How can a binder cover exposed leucines while also satisfying the arginines and acidic side chains around them? That is the problem posed by a largely helical site on a carrier domain-containing protein from Pseudomonadota, where nonpolar surface and charges of both signs lie close together.

The target sequence is: MSARELWLKQALSELLEVDAAQISVTQTFAEQGVDSLIGLRLTRKLEDALGVEVDLEWLFDHPSIHALAQFLDSRFGALDATPSRMDHQRRIDA

The starting binder is a nanobody (VHH): QVQLQESGGGLVQAGGSLRLSCAASGRTSSIIIVGWFRKAPGKEREFVAAIDLDRGSAYYADSVKGRFAFSRDNAKNTVYLQMNSLKPEDTAVYYCVAVSRNPQSSTPGGEGDYWGQGTQVTVSS

Predicted structure:
């Protein structure tokens, strides 16, 4: 599971108020109960994270977490959060 | 805190029109999305429409596309839903919902932060 997929999974878990383990990365947003209101809320979480405008149409064009994550990675670069060793090194302290 | 007051419901004949209002008060500057849902007796609550207040983009359920349209008056903190070509199937209590950018409480609902009390729409054949 990519870091982008994990992020989207957590965001949708909060919006739908279900455990992240219940969220499929391959089922469509509509199949998982995402209406346009929930979709708009997801775009706002994405806008806050990406710093750019996110159109609800992106969810229609890429209608699953897997598809949307691929699109976002292709456009903004993959989230590569390769942890350094254990808990002793922090990204900010580099 | 945000309070919502719906108005504009009523009785209308099929083919008629109504305009619903959702007036917001309180911390209204934090509202980023307004939506409408409807509930008919014996049916599950149904998404009707939502508007992104920052961009003005509006989204509609398939059952109402082409018949319903948003407008708004920013000076009055009010969003309108124009409902044209009404059908008996549109009969329901209509609820306005507002999503805030900075919800301060852990609200468990997945549909939005604040809800109005509802306004009845009845479409007779």
């Amino acid at each position: 599971m990519s870091a982008r997929e994990l992020w989207l999974k957590q965001a949708l878990s909060e919006l739908l108020e279900v455990d992240a383990a219940q969220i499929s990365v391959t089922q469509t947003f509509a199949e998982q109960g995402v209406d346009s209101l929930i979709g708009l809320r997801l775009t706002r979480k994405l806008e806050d994270a990406l710093g750019v405008e996110v159109d609800l149409e992106w969810l229609f064009d890429h209608p699953s977490i897997h598809a949307l994550a691929q699109f976002l990675d292709s456009r903004f670069g993959a989230l590569d959060a390769t942890p350094s060793r254990m808990d002793h090194q922090r990204r900010i302290d580099a | 805190q945000v309070q919502l007051q719906e108005s504009g419901g009523g009785l209308v004949q099929a083919g008629g029109s109504l305009r619903l209002s959702c007036a917001a008060s309180g911390r209204t500057s934090s509202i980023i999305i307004v939506g409408w849902f409807r509930k008919a007796p014996g049916k599950e609550r149904e998404f009707v429409a939502a508007i992104d207040l920052d961009r003005g983009s509006a989204y509609y359920a398939d059952s109402v596309k082409g018949r319903f349209a948003f407008s708004r008056d920013n000076a009055k903190n009010t969003v309108y839903l124009q409902m044209n070509s009404l059908k008996p199937e549109d009969t329901a209590v209509y609820y306005c919902v507002a999503v805030s950018r900075n919800p301060q409480s852990s609200t468990p609902g997945g549909e939005g932060d604040y809800w109005g009390q509802g306004t009845q729409v009845t479409v007779s054949s």

Every structure and outcome here comes from computational prediction, and none has been tested experimentally. Residues are numbered sequentially along each chain, not by an antibody scheme. Each round makes one or two swaps in the current lead, the best binder so far, which at first is the starting design.

## Round 1: D52W

What happens when D52W puts a tryptophan in place of an aspartate in CDR2?

The modelled interface deteriorates sharply. In the current lead, D52 forms a salt bridge with the target's R44, whereas the variant cannot be placed reliably on the target. Losing the negative charge, adding a bulky ring, or both could be responsible. D52 stays.

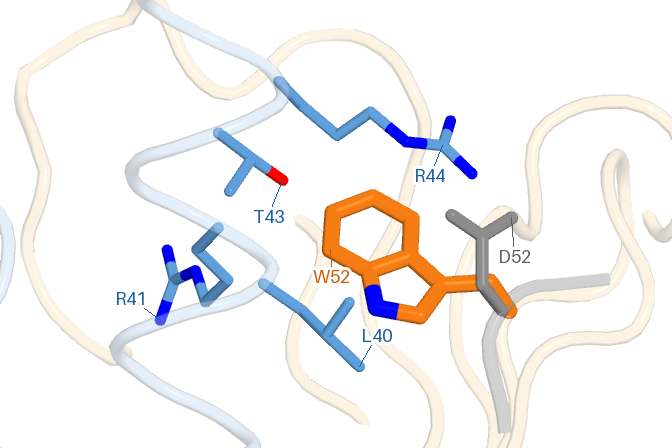
D52W laid onto the earlier pose, with the old side chain gray, the new one orange, and target residues L40, R41, T43 and R44 blue. Each close-up shows one of several predicted models, with close polar atoms joined by dashes; only those that persist from model to model count as bonds in the text.

## Round 2: G109A

Does adding a methyl group in CDR3, through G109A, make a difference?

Predicted binding is essentially unchanged. G109 only grazes the target's R41, and alanine finds no lasting partner, so little seems to be at stake here in this design. The swap is not kept.

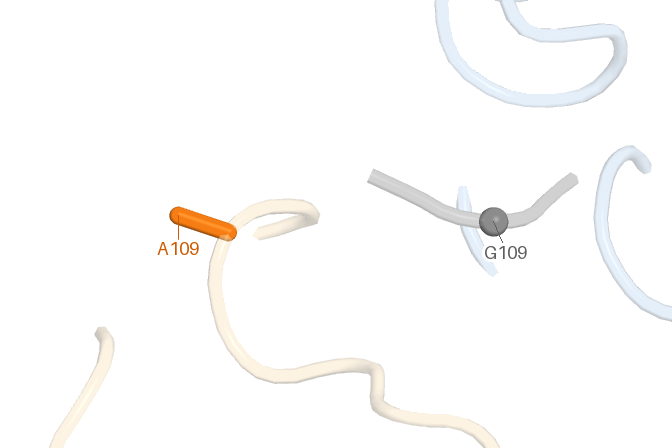
G109A, with the old binder laid onto the new pose and no target residue near enough to draw.

## Round 3: G110D

How does the neighboring CDR3 glycine respond to an acidic replacement, G110D?

The computed effect is neutral. G110 has no steady contact, and D110 merely brushes the target's E17, another acid. Elsewhere, the target's L37 gains packing from binder F47 and loses it from binder V99, changes that may offset each other. The current lead stands.

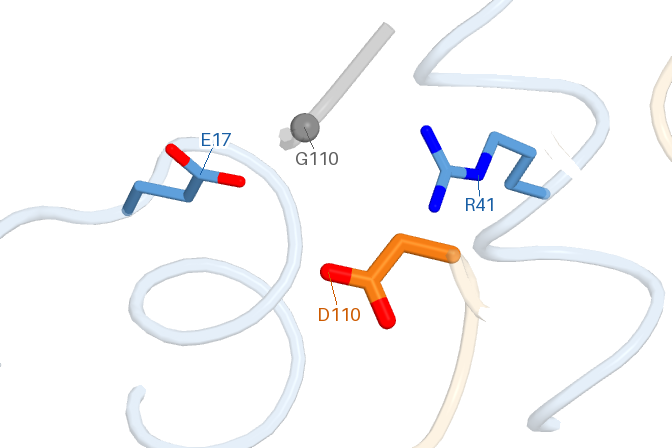
G110D with target residues E17 and R41, the old binder laid onto the new pose.

## Round 4: T107Y

What does T107Y do by bringing an aromatic ring into CDR3?

The modelled interface holds about level. Neither threonine nor tyrosine keeps in contact with the target, so the larger side chain apparently has nothing to rest against. T107 remains.

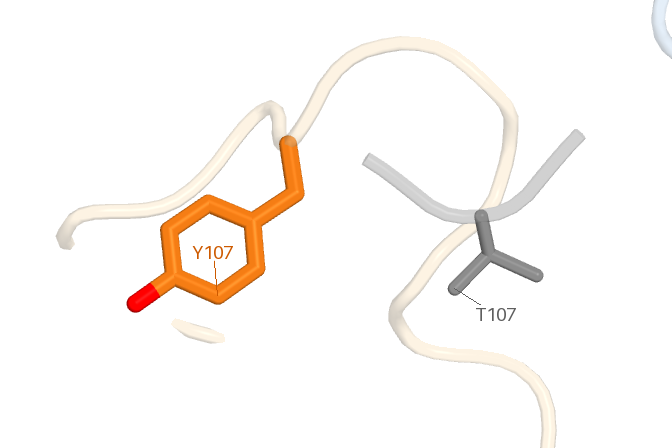
T107Y, with the old binder laid onto the new pose and no target residue close enough to show.

## Round 5: I33M and P108H

How does the binder fare with I33M in CDR1 and P108H in CDR3 together?

The pair is predicted to impair binding. Beforehand, I33 nestles against the target's L37, L40 and R41, while P108 just reaches the target's E17. Afterward, no dependable pose emerges. Flexible methionine may fill that patch less well than branched isoleucine, but the two swaps cannot be judged separately. Both are dropped.

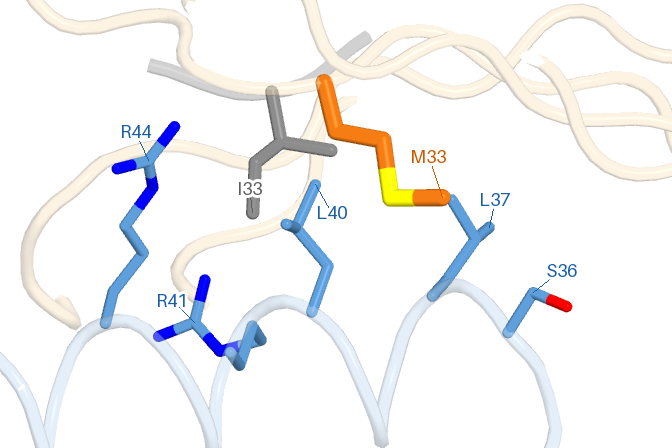
I33M with target residues S36, L37, L40, R41 and R44.

## Round 6: R55E

What follows from reversing a CDR2 charge with R55E?

The predicted effect is strongly negative. Although R55 lies near the target's like-charged R44, it forms salt bridges with the target's E47 and E53. The variant has no trustworthy pose, plausibly because glutamate turns both attractions into repulsions. The swap is discarded.

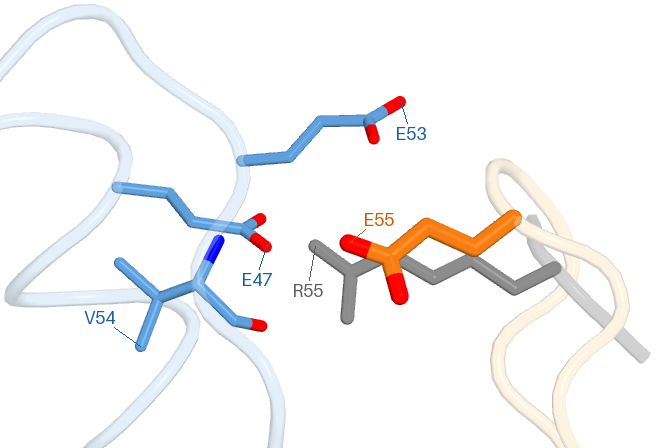
R55E with target residues E47, E53 and V54.

## Round 7: D113H

Does it matter if D113H trades an acid for histidine late in CDR3?

Predicted binding hardly moves. Both side chains make only glancing contact with the target's R41, which suggests that this design depends little on the charge at 113. The aspartate stays.

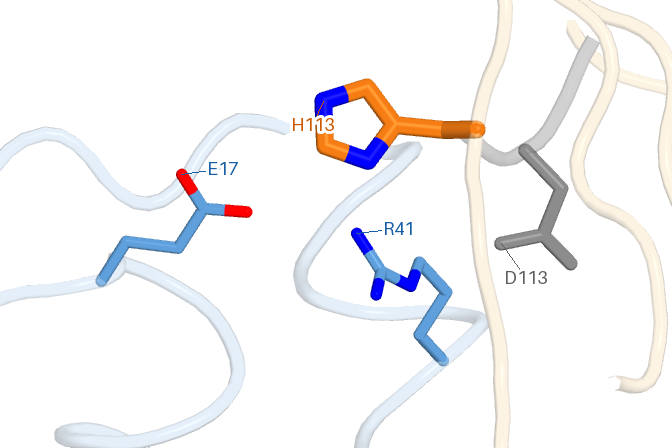
D113H with target residues E17 and R41.

## Round 8: Y59R

What is the effect of Y59R, which exchanges a CDR2 ring for a long cationic chain?

It is computed to be unfavorable. Y59 rests on the target's L40 and L56, and with arginine the binder's placement becomes uncertain. A broad aromatic face probably suits these leucines better than a charged group that is costly to remove from water. Y59 is retained.

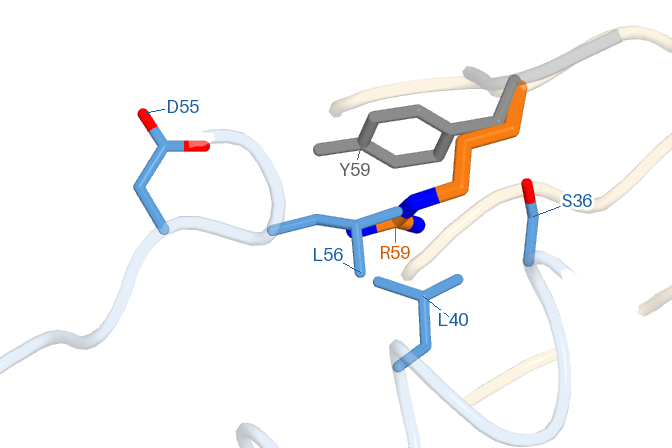
Y59R laid onto the earlier pose, with target residues S36, L40, D55 and L56.

## Round 9: L53R and R101N

What if L53R adds a positive charge to CDR2 while R101N removes one from CDR3?

Together they are predicted to diminish binding. L53 has no regular partner on the target, but R101 forms a salt bridge with the target's D48, and the variant settles into no reliable pose. Losing that bridge is a reasonable explanation, though the new arginine could also contribute. Neither swap carries forward.

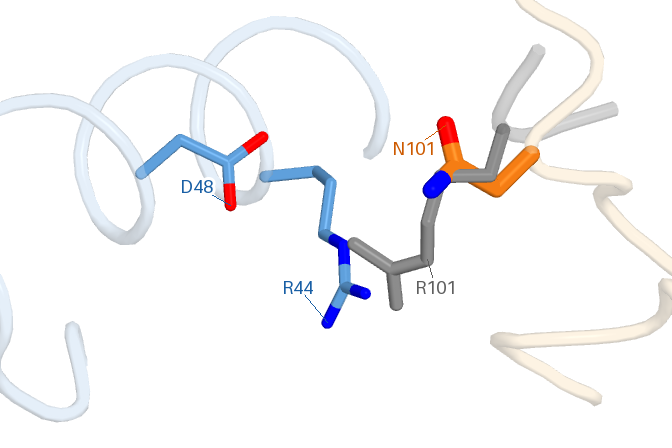
R101N with target residues R44 and D48.

## Round 10: R55K and V97L

How do two conservative swaps, R55K in CDR2 and V97L in CDR3, play out?

The modelled interface improves greatly. K55 preserves the salt bridges to the target's E47 and E53 and adds a hydrogen bond to the backbone of its V54. L97 packs against the target's L37, which the shorter valine scarcely reaches. Binder F47 also gains contact with that leucine as V99 loses it, and binder Y59 meets the target's F60.

Better polar geometry and fuller nonpolar packing may both help, but this round cannot divide the credit. The double variant becomes the current lead.

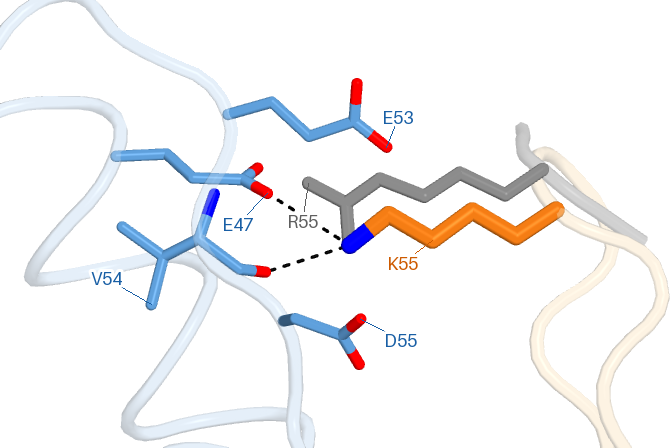
R55K with target residues E47, E53, V54 and D55.

## Round 11: E111Q

What comes of turning a CDR3 acid into its amide with E111Q?

The swap is predicted to boost binding. E111 forms a salt bridge with the target's R41. Q111 instead lies against that arginine and hydrogen-bonds to both its side chain and its backbone, while binder D54 gains packing on the target's R44. An amide can donate hydrogen bonds as well as accept them, which may outweigh the lost charge pairing. Q111 joins the current lead.

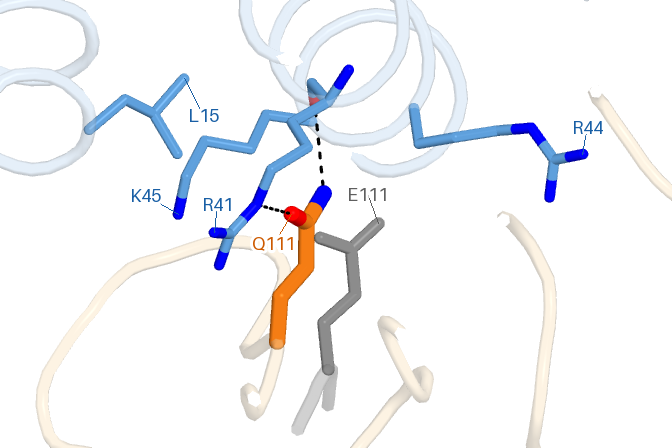
E111Q with target residues L15, R41, R44 and K45.

## Round 12: P108Y

How does P108Y, replacing the CDR3 proline with tyrosine, affect the design?

The predicted effect is positive. In the current lead, P108 makes a backbone hydrogen bond to the target's K45. Y108 keeps it and lays its ring against the target's W7, Q10 and A11, and this wider footprint probably explains the gain. In addition, binder S106 now hydrogen-bonds to the target's E14, and Q111 leans on the target's K45. The swap is carried forward.

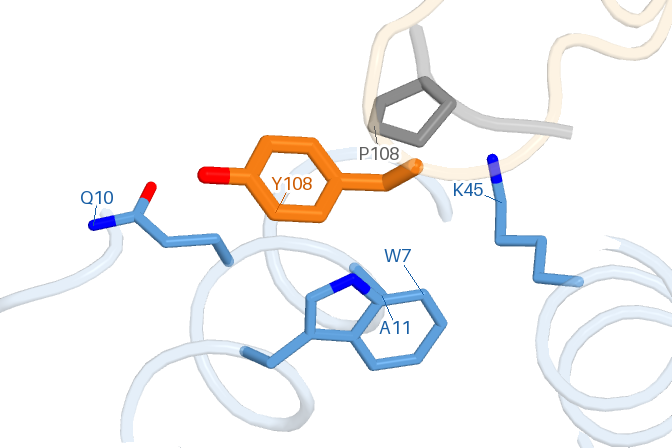
P108Y with target residues W7, Q10, A11 and K45.

## Round 13: V99I

What does a single extra carbon in CDR3, from V99I, do?

It is computed to be highly unfavorable. V99 sits against the target's R41, and the isoleucine variant yields no credible pose. The space may be too tight for a larger side chain, although the contacts alone do not explain so large an effect. V99 stays.

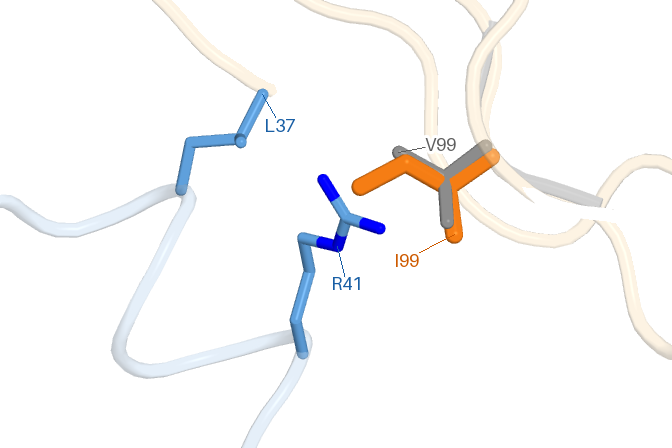
V99I laid onto the earlier pose, with target residues L37 and R41.

## Round 14: L53I and G109R

What results from combining L53I in CDR2 with G109R in CDR3?

The modelled interface deteriorates markedly. I53 loses the faint contact that L53 has with the target's R44. G109 by now makes a backbone hydrogen bond to the target's K45, which R109 only skims. Binder D54 also stops packing on target R44, and binder S106 and Y108 lose their contacts with target E14 and W7, respectively. An arginine beside a target lysine may unsettle CDR3, but L53I could share the blame. Both swaps are set aside.

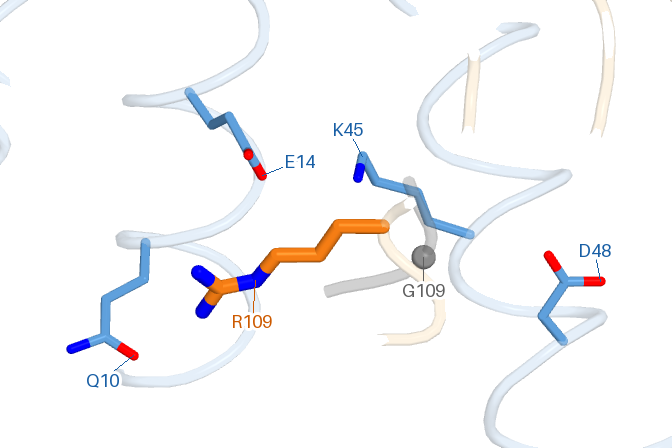
G109R with target residues Q10, E14, K45 and D48.

## Round 15: L97V

What happens when L97V restores the original CDR3 valine?

The reversal is predicted to impair binding. Valine falls back to marginal contact with the target's L37. The target's R44 also loses a backbone hydrogen bond from binder I32 and packing from D54, and binder S106 no longer bonds to the target's E14. Because only position 97 changes, this supports a contribution from leucine's longer reach, at least in the current lead. L97 is kept.

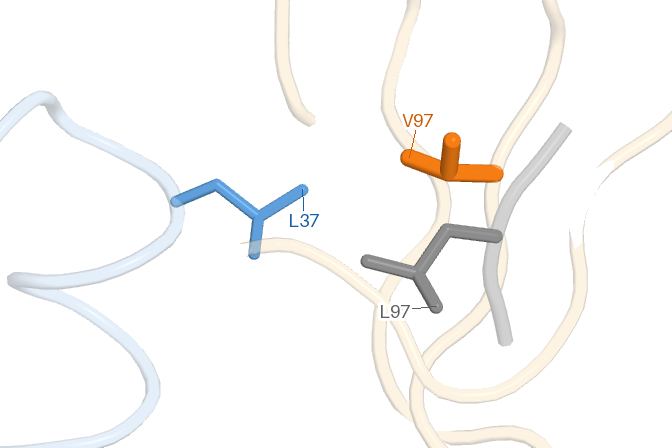
L97V with target residue L37.

## Round 16: G109P

How does CDR3 take G109P, which constrains a flexible backbone position?

The predicted effect is negative. The backbone hydrogen bond from G109 to the target's K45 disappears, and proline makes no lasting contact. Binder Y108 loses the target's W7 and Q10, and S106 loses the target's E14. Alanine is tolerated in round 2, before these contacts appear, so the loop may now need a shape that glycine adopts more easily than proline. The current lead is unchanged.

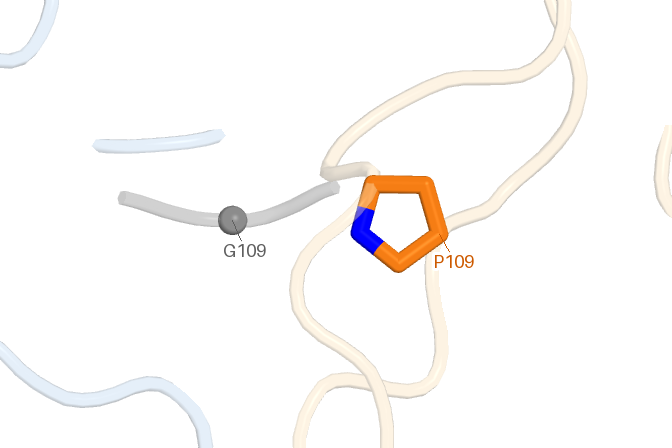
G109P, with the old binder laid onto the new pose and no target residue within drawing range.

## What the target wants

The best design overall is the one from round 12, carrying R55K, V97L, P108Y and E111Q. Its interface is modelled with confidence, and its predicted binding is far better than that of the start.

Its sequence is: QVQLQESGGGLVQAGGSLRLSCAASGRTSSIIIVGWFRKAPGKEREFVAAIDLDKGSAYYADSVKGRFAFSRDNAKNTVYLQMNSLKPEDTAVYYCLAVSRNPQSSTYGGQGDYWGQGTQVTVSS

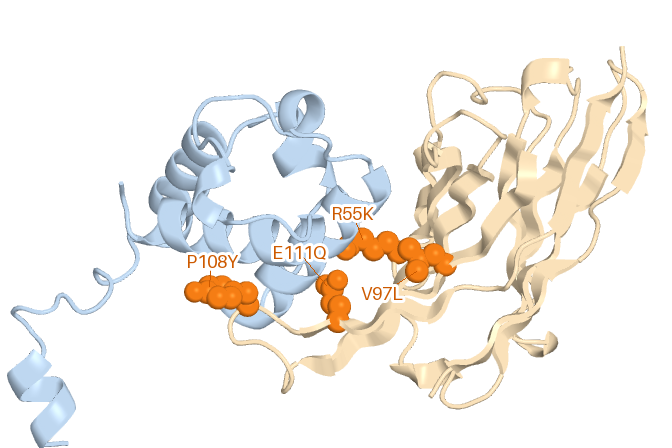
The whole final complex, with the target pale blue, the binder pale orange and the side chains that differ from the start as orange spheres.

The predictions favor closely fitted nonpolar side chains over the target's leucines. Binder I33, F37, F47, A50 and L97 surround target L37, with leucine preferred to valine at 97, while aromatic Y59 covers target L40 and L56. A tyrosine at binder position 108 extends the interface to target W7, Q10 and A11.

Around this patch, they mostly favor complementary charges: acidic D52 and D54 for target R44, K55 for target E47 beside E53, and R101 for target D48. At target R41, neutral Q111 is preferred to glutamate, with compact V99 alongside and D113 supplying a salt bridge in the final model. The backbones of binder Y108 and G109 hold target K45.

The predictions argue against tryptophan at binder position 52, an acid at 55, arginine at 59, isoleucine at 99 and proline at 109. The unfavorable double swaps count only against those combinations. Changing a loosely engaged loop residue offers little predicted benefit unless the new side chain finds a partner on the target.